# Reading an antibody interface on Immunity protein 22

The target is Immunity protein 22 from Lachnospiraceae; the chain used here may be one domain of it.

Target sequence: MADKNGTRISYVEEDYLSLWLCKTESEEVLYQYVEKDYKVDDCEEIKFQLGRDFNIYWYDEDFFEASFSDSLKGWDLLEGHSYIENLLPILKEKYQDVINDTYNGVIIFYNFKYDGNVMEIKNDKYGYFRFIGSFEYQY

Starting antibody, heavy chain (HC) and light chain (LC), each numbered sequentially as shown: VH: EVQLVQSGAEVKKPGSSVKVSCKASGYTFTSNFINWVRQAPGQGLEWMGEILASFGIEFYAQKFQGRVTITADKSTSTAYMELSSLRSEDTAVYYCARDLIDYVVIQGLDYWGQGTTVTVSS VL: DIQMTQSPSSLSASVGDRVTITCRISENIYNYFAWYQQKPGKAPKLLIYAADNLEDGVPSRFSGSGSGTDFTLTISSLQPEDFATYYCQHHLYSILTFGQGTKLEIK

In silico complex, binder last:
Amino acid sequence: MADKNGTRISYVEEDYLSLWLCKTESEEVLYQYVEKDYKVDDCEEIKFQLGRDFNIYWYDEDFFEASFSDSLKGWDLLEGHSYIENLLPILKEKYQDVINDTYNGVIIFYNFKYDGNVMEIKNDKYGYFRFIGSFEYQY
Amino acid sequence: EVQLVQSGAEVKKPGSSVKVSCKASGYTFTSNFINWVRQAPGQGLEWMGEILASFGIEFYAQKFQGRVTITADKSTSTAYMELSSLRSEDTAVYYCARDLIDYVVIQGLDYWGQGTTVTVSS
Amino acid sequence: DIQMTQSPSSLSASVGDRVTITCRISENIYNYFAWYQQKPGKAPKLLIYAADNLEDGVPSRFSGSGSGTDFTLTISSLQPEDFATYYCQHHLYSILTFGQGTKLEIK
């Protein structure tokens, strides 16, 4: 959760992953939303658009996955991501009505526990992004 | 000045389709969702769906999934709602409304069209 | 599914009265919540967004409060022009649902 005074909040947390689902125009647009722009030289500025929207200052690029599909939908969209397979039974039990054919993209930050108050973003340049939850996973 | 101007009233027969237009002006059309809301006589408001005009990203209320198609034409700054397989219970005023995108502040439907009356009668 | 109950369905009050309208939601929707006013023959008008923020141009006698599951619209001193139907709305996860409405009649 972001501090009222603008103090940075770190969501780094071992053994957790944070999951977003999205609907974007293309794979390129999805990656433009999440990838860091190192031309931003102010260390106090957030370097990626997902971070600006959700108030996330940093994630570990070595522990990040994303996917986009024109054809995969629902639960098929989530399959194949690292460590998510162990969570699928839990997600199917608790998030059955959430994981549906609306979405075409997935974003996962590993070793990361987002608990901010921004739950969804409508971004006119990038599309629609929804935070699903943070989940403990087996490393 | 933000304006949403809708097409005129229509009288339709059951089983046909209707397509209502909503022309936007006074703002950047591609920067906002356009929503469609209907209201049957003497009844409350019913959301039908929305479209993000820049990319044609659409969301639909489950009740209307399969019968409603929402589209946008960026070159004319116009959104459209098409409802098929009309029934008498589809008689209503149909509104378009803008959902202002603001990454920091959660917004509502801040500007509405004047409404389009659609009457379905045998 | 998220259930939404707006109450009362109708209300009669006099000019100068304090009026409250409530909306209860079956699940936590944070502050993804808005209030609308609709006068006969007119399109709805946004009054309150994000649960408690007054839309530009709306008189300060209108206020919103609440978060999560319980939301309230208050009119502190009713005016003749406030005769209307009021709707609550949640809009979390890009699904929008309106309450059934509260018809406010001025005596």

Every structure and every binding outcome below was computed from predicted interfaces, and none has been measured in a laboratory.

## The strand from E120 to Y126, and R130 beside it

Trial 1 combined HC F55L + HC Y103F + LC Y93T. It was predicted to bind about as well as the incumbent, the starting antibody, which stayed in place. HC F55 had packed against target E25, K125 and Y126, and L55 kept only Y126. HC Y103 had packed on N123 and hydrogen-bonded to D124; F103 kept the packing but lost the bond. LC Y93 had made a backbone hydrogen bond to E120 and lain against R130, whereas T93 made only slight contacts. LC D1 gained a backbone hydrogen bond to D97, which may have offset some of these losses despite the like charges there.

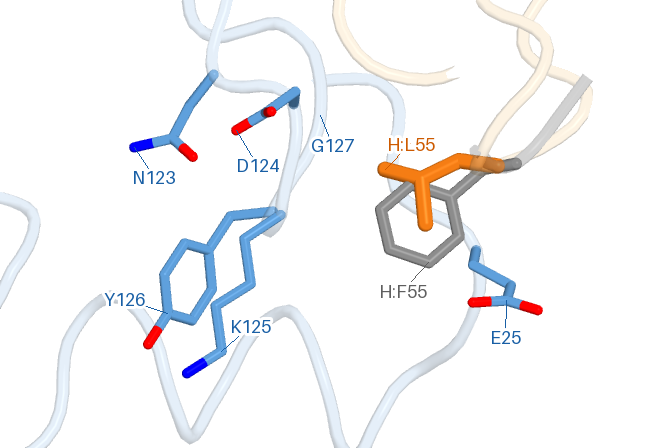
HC F55L with target residues E25, N123, D124, K125, Y126 and G127; the old side chain is gray, the new one orange and the target blue. Dashes in these pictures mark polar contacts in a single prediction; only those that persist from model to model count as bonds in the text.

Trial 2 paired two heavy-chain swaps with one in the light chain: HC S54M + HC Y103Q + LC L92E. The model made this far less likely to bind, so the incumbent stayed. Before the swaps, the HC S54 side chain hydrogen-bonded to the backbone of D124, HC Y103 contacted N123 and D124, and LC L92 packed on M119. The variant's pose was too uncertain to show what replaced them. A charged glutamate is a poor match for the greasy side chain of M119, which may have contributed, but the three swaps cannot be separated.

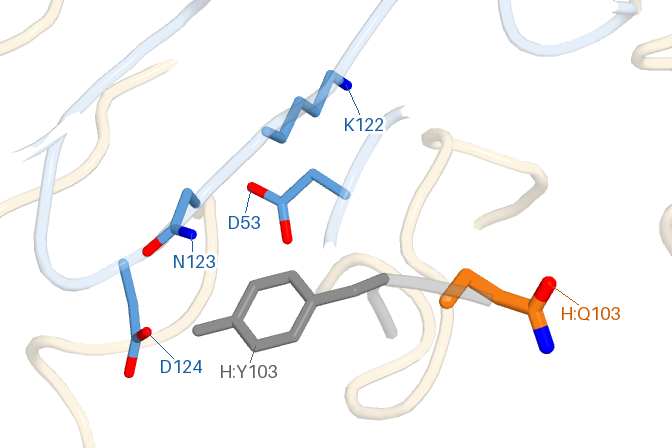
HC Y103Q, with the variant laid onto the earlier design's pose, near target residues D53, K122, N123 and D124.

Trial 3 was HC L52S + HC D99Y + LC Y93V. It was expected to hurt binding badly, and the incumbent was kept. HC L52 had packed on D124, HC D99 had formed a salt bridge with K122, and LC Y93 had its contacts with E120 and R130. Again the new pose could not be trusted in detail. One likely factor is D99Y, since tyrosine has no negative charge to offer K122.

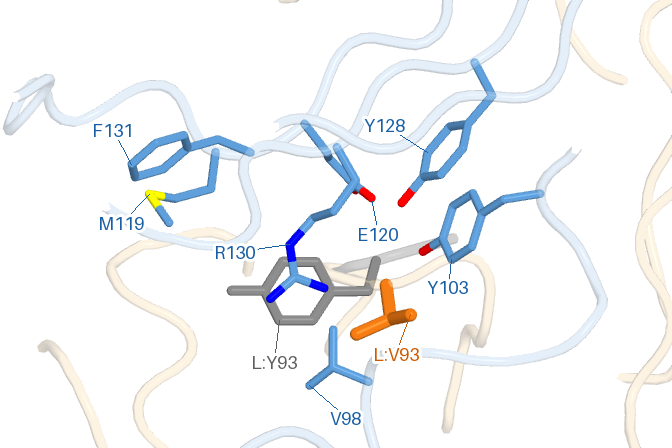
LC Y93V with target residues V98, Y103, M119, E120, Y128, R130 and F131.

Trial 4 brought together HC D102E + LC Y93D + LC I95R. This set was predicted to improve binding and became the new incumbent, with all three swaps carried forward. LC D93 kept the backbone hydrogen bond to E120, added a salt bridge with R130 and packed on V98, although its charge also sat near that of E120. LC R95 only grazed D97, and HC position 102 had no steady contact before or after. The unchanged HC V104 gained packing on D53 and I121 and a backbone-to-backbone hydrogen bond with K122, while HC Y103 no longer packed on N123. The opposite charges of D93 and R130 offer a plausible reason for the gain, though not proof of which swap mattered.

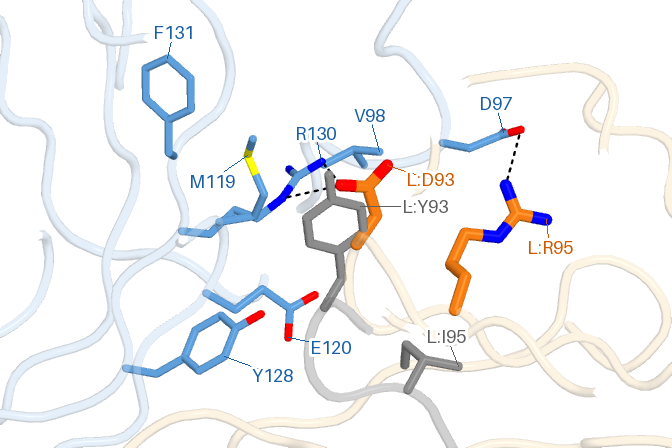
LC Y93D and LC I95R with target residues D97, V98, M119, E120, Y128, R130 and F131.

## The end of HC CDR3, and Y128

Trial 5 changed two neighbors, HC V105K + HC I106K. Predicted binding was severely impaired, and the incumbent held. V105 had lightly touched V118, E120 and I121, but K105 had no steady contact. I106 had brushed E120 and Y128, and K106 packed on E120. The pose shifted, and HC V104 lost its packing on D53 and N123 and its backbone bond with K122. Two added positive charges probably sit poorly so close to K122, even with E120 nearby.

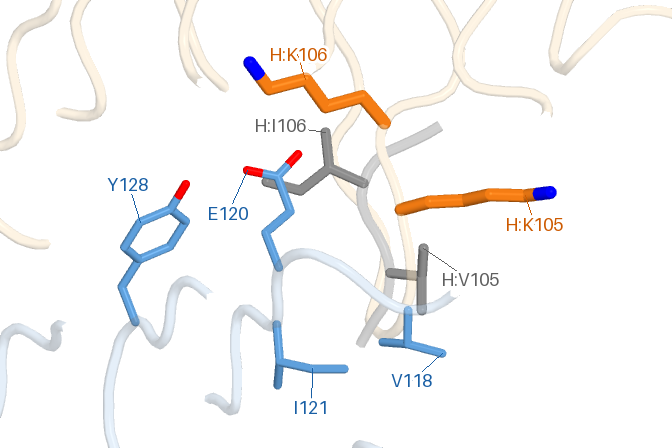
HC I106K and HC V105K with target residues V118, E120, I121 and Y128.

Trial 6 tested HC F59V + LC S94G. By the model it was less likely to bind, so nothing was carried forward. HC F59 had packed on Y128, and V59 found no steady partner. The backbone hydrogen bond from LC S94 to E120 faded to a light touch at G94. The pose moved, costing HC V104 its contacts with D53, I121 and K122, while HC V105 packed on E120. Valine may simply be too small to replace phenylalanine beside Y128.

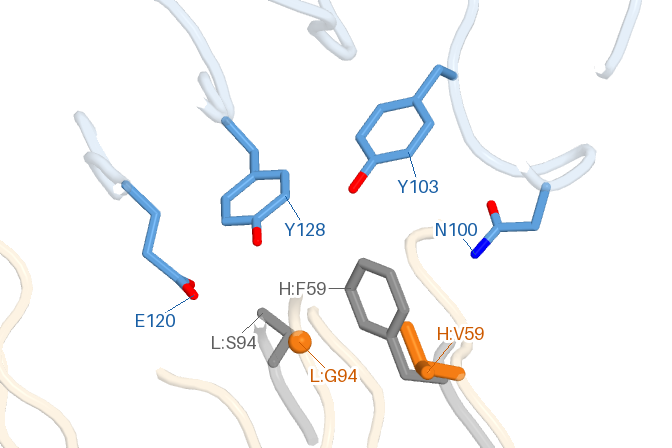
HC F59V and LC S94G with target residues N100, Y103, E120 and Y128.

Trial 7 joined HC L52F + LC S94A. The prediction was essentially level, and the incumbent stayed. In this incumbent HC L52 had no steady contact, whereas F52 packed on D124. LC S94 had made a backbone hydrogen bond to E120; A94 made one to Y128 instead and packed on it. Exchanging one backbone bond for another fits the lack of change.

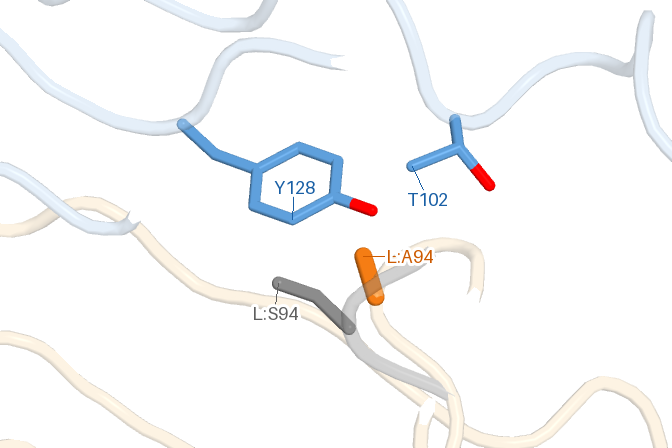
LC S94A, with the old binder laid onto the new pose, near target residues T102 and Y128.

## K23, K122 and the backbone around M119

Trial 8 made three swaps at once, HC F33R + HC I57F + LC Y32H. A large loss of binding was predicted, and the incumbent remained. HC F33 had packed on K122 and HC I57 on K23. The LC Y32 side chain had hydrogen-bonded to the backbone of M119 and E120 and packed on M119. No reliable pose emerged to show the new contacts. Arginine would bring a positive charge toward K122, a probable source of repulsion, but the other swaps may share the cost.

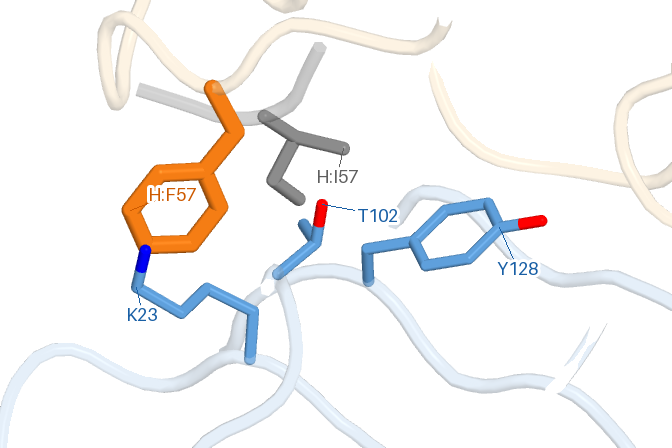
HC I57F, with the variant laid onto the earlier design's pose, near target residues K23, T102 and Y128.

Trial 9 was HC I57T + LC L92F. It was predicted to impair binding, and the incumbent stayed. HC I57 had packed on K23, while T57 packed on Y128. LC F92 packed on M119, which L92 had only grazed. LC Y32 exchanged its bond to the E120 backbone for one to the N117 backbone, and LC D93 moved its backbone bond from E120 to R130 but stopped packing on R130. Threonine's smaller greasy surface may explain part of the loss, which the fuller contact at F92 did not prevent.

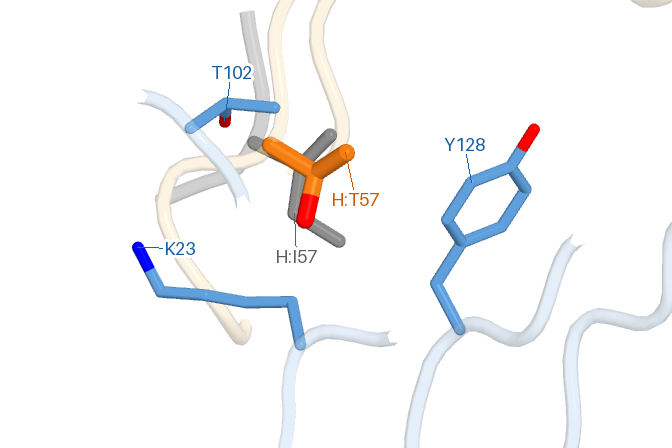
HC I57T with target residues K23, T102 and Y128.

Trial 10 spread HC S31R + HC F59L + HC V104S across the heavy chain. The model saw no real difference, so the incumbent was retained. S31 had just touched D124, and R31 formed a salt bridge with it. F59 had packed on Y128, L59 on V98. V104 had met D53, I121, N123 and K122, but S104 kept only I121. As the pose shifted, HC F55 packed on Y128, HC I57 packed on Y103 and HC E58 gained a backbone hydrogen bond to N100, while LC Y32 and LC D93 lost their bonds to E120 and D93 left R130. The new salt bridge may have balanced some of what was lost.

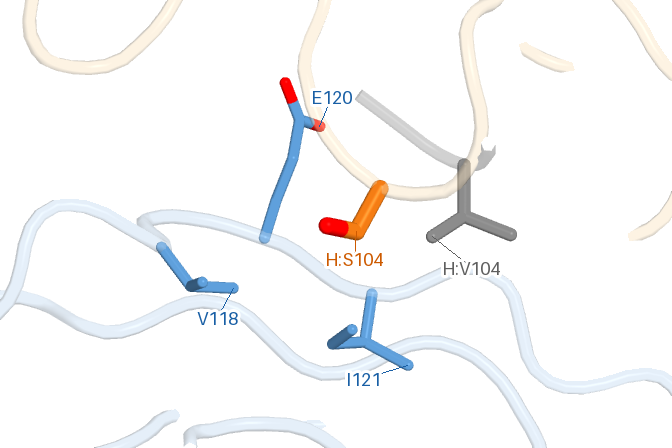
HC V104S, with the old binder laid onto the new pose, near target residues V118, E120 and I121.

Trial 11 consisted of HC F33L + HC F55W + LC Y32N. It was expected to hurt binding greatly, and the incumbent kept its place. F33 had packed on K122, F55 had only light contacts with E25, D124 and Y126, and LC Y32 had held the M119 and E120 backbone. The variant's own contacts could not be read with confidence. Leucine lacks the aromatic ring that F33 had set against K122, a possible but unisolated cause.

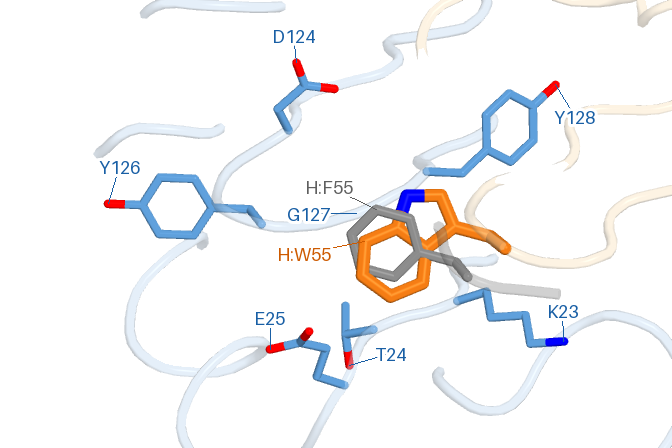
HC F55W with target residues K23, T24, E25, D124, Y126, G127 and Y128.

Trial 12 put HC E58D + LC Y30R + LC Y32Q together. Predicted binding barely moved, and the incumbent stayed. LC Y30 had packed on M119; the R30 side chain hydrogen-bonded to the backbone of Y114, D115 and G116 and packed on D115 and M119. Q32 still packed on M119 but hydrogen-bonded to the N117 backbone instead. HC D58 gained a backbone bond to N100. With the shifted pose, HC F55 packed on Y128, HC G56 made a backbone bond to T102 and HC Y103 bonded to D53, while HC V104 lost D53, N123 and its bond with K122. Arginine's positive charge suits D115, which may have helped to offset the losses.

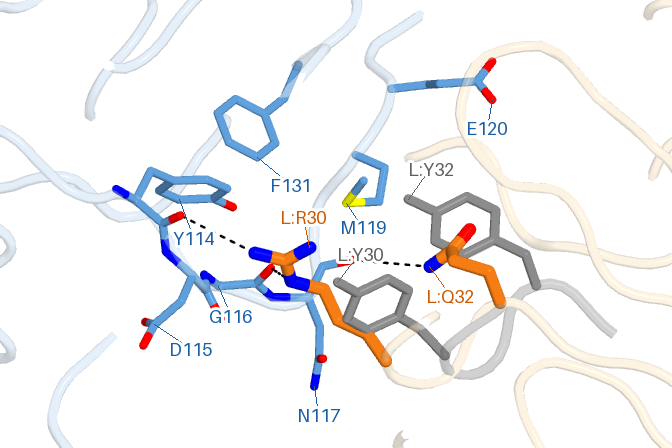
LC Y30R and LC Y32Q with target residues Y114, D115, G116, N117, M119, E120 and F131.

## K122 and the D115–G116 loop

Trial 13 introduced HC N32Y + HC I101S. The pair was predicted to improve binding, so both swaps joined the incumbent. HC N32 had no steady contact, and Y32 just touched K122. I101 had grazed K122, whereas S101 made a backbone hydrogen bond to it. In the shifted pose HC Y103 bonded to D53 and packed on D53 and I121, while HC V104 gave up D53, N123 and its bond with K122. A small polar residue may suit the surroundings of charged K122 better than greasy isoleucine.

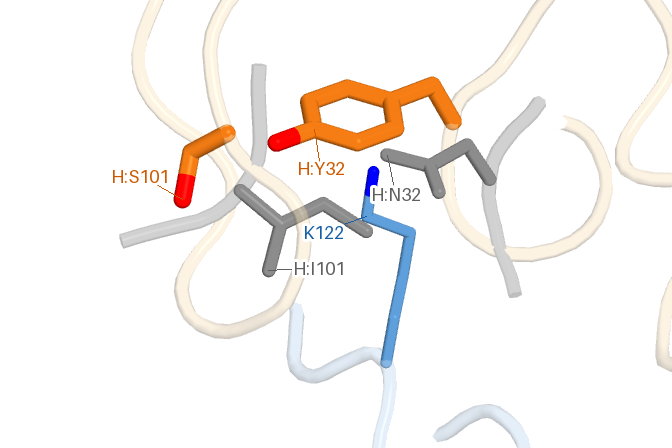
HC I101S and HC N32Y with target residue K122.

Trial 14 built on that with HC S101D + LC Y30K. Binding was again predicted to improve, and both swaps were carried forward. HC D101 kept the backbone hydrogen bond to K122. LC Y30 had packed on M119; the K30 side chain instead hydrogen-bonded to the backbone of D115 and G116. HC V104 lost its packing on V118. Both swaps place a charge near its opposite, D101 by K122 and K30 by D115, which may explain the gain without dividing the credit.

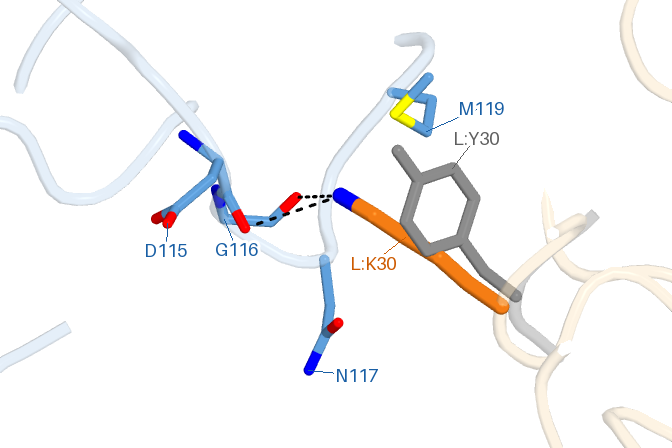
LC Y30K with target residues D115, G116, N117 and M119.

Trial 15 was HC V104H + LC Y32Q. The prediction fell sharply, and the incumbent was unchanged. H104 packed on I121 just as V104 had. LC Y32 had hydrogen-bonded to the M119 backbone and packed on M119, but Q32 only grazed N117 and M119. HC Q62 packed on D97 and LC R95 formed a salt bridge with D97. Against those gains, HC F55 left D124, HC Y103 stopped packing on D53, and the salt bridge between HC D99 and K122 disappeared. Losing that charge pair is a reasonable partial explanation.

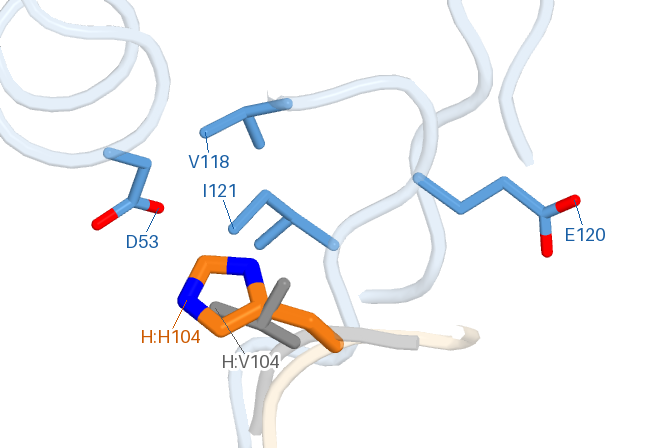
HC V104H with target residues D53, V118, E120 and I121.

Trial 16 exchanged three ring-bearing residues through HC F33Y + HC F59W + LC Y32I. The result was much less likely to bind, by the model, and the incumbent stood. F33 had packed on K122 and Y128, while Y33 hydrogen-bonded to E120 and Y128. F59 had touched N100, T102, Y103 and Y128; W59 packed on V98 and Y103. LC I32 had no steady contact at all. HC L52 now packed on Y128 and HC F55 on K122 and Y128, but F55 lost D124, HC I57 lost K23 and HC D99 lost its salt bridge with K122. Isoleucine cannot replace the hydrogen bond tyrosine made to M119, which may account for some of the damage.

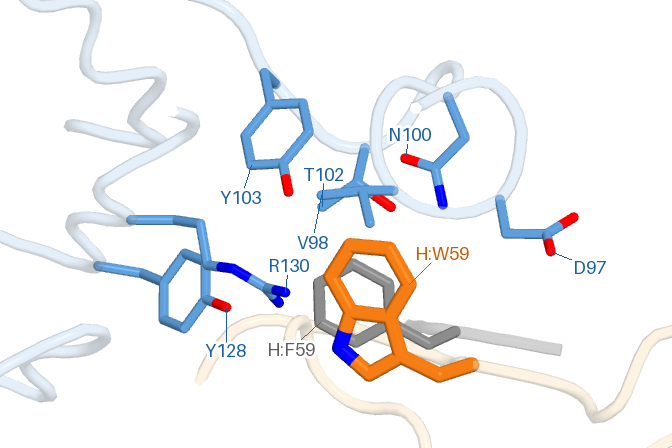
HC F59W with target residues D97, V98, N100, T102, Y103, Y128 and R130.

Trial 17 tried HC L52F + LC Y32F. It was predicted to impair binding, and the incumbent was kept. HC F52 packed on K122 as L52 had. LC F32 packed on N117 and M119 but lost the hydrogen bond to the M119 backbone. LC R95 gained a salt bridge with D97, and LC D1 no longer sat near that like charge, yet HC F55 left D124 and HC F59 left N100. Phenylalanine has no hydroxyl to keep Y32's bond, a likely contributor.

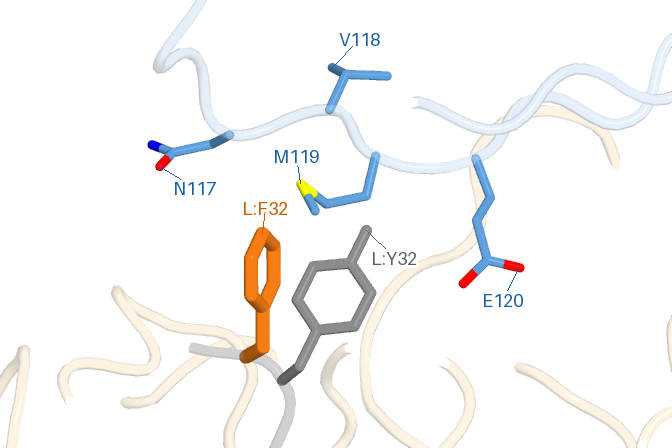
LC Y32F with target residues N117, V118, M119 and E120.

The overall best was therefore the design from trial 14, with a large predicted improvement over the start. It carries HC N32Y + HC I101D + HC D102E + LC Y30K + LC Y93D + LC I95R.

Final design: VH: EVQLVQSGAEVKKPGSSVKVSCKASGYTFTSYFINWVRQAPGQGLEWMGEILASFGIEFYAQKFQGRVTITADKSTSTAYMELSSLRSEDTAVYYCARDLDEYVVIQGLDYWGQGTTVTVSS VL: DIQMTQSPSSLSASVGDRVTITCRISENIKNYFAWYQQKPGKAPKLLIYAADNLEDGVPSRFSGSGSGTDFTLTISSLQPEDFATYYCQHHLDSRLTFGQGTKLEIK

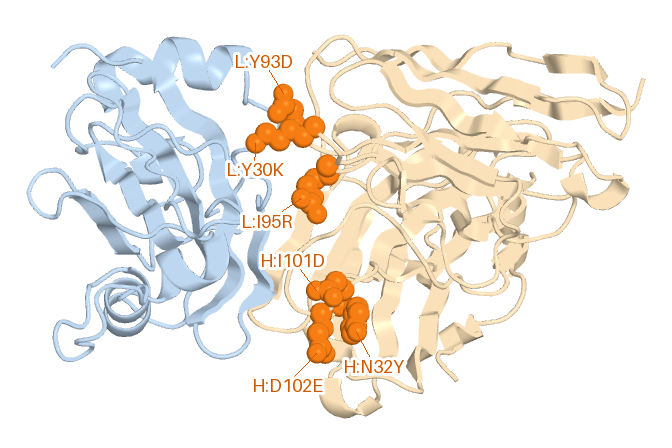
The whole final complex, with the target pale blue, the binder pale orange and the side chains that differ from the start shown as orange spheres.

## What this target wants from a binder

The predictions favor negative charge around K122. HC D99 makes a salt bridge with it in the final model, and D101 adds a backbone hydrogen bond. Replacing D99 with tyrosine accompanied a large predicted loss, though in company with other swaps.

Around K23, K122 and Y128, they favor keeping HC F33, I57 and F59. Every set that altered F33 or I57 fared worse. F59 is less strict, since leucine was tolerated in one set while valine and tryptophan appeared in losing ones. HC Y103 reaches D53, I121 and K122 in the final model; phenylalanine was tolerated there early on, but glutamine was part of a poor set. Lysines at both HC 105 and 106 are best avoided.

On the light chain, the model favors a positive side chain at position 30, where lysine reaches the backbone of D115 and G116. Y32 is the safest choice beside M119, as it both packs and hydrogen-bonds. Glutamine held level once but failed in another set, and the histidine, asparagine, isoleucine and phenylalanine sets all lost ground. Leucine at 92 suits M119 better than glutamate appears to.

Aspartate at LC 93 came in with an improved set, but its salt bridge with R130 is absent from the final model, where it packs on Y95, so its value is less certain. The roles of HC Y32, HC E102 and LC R95 also remain unclear, because their contacts were slight or missing when they entered and no trial tested them alone.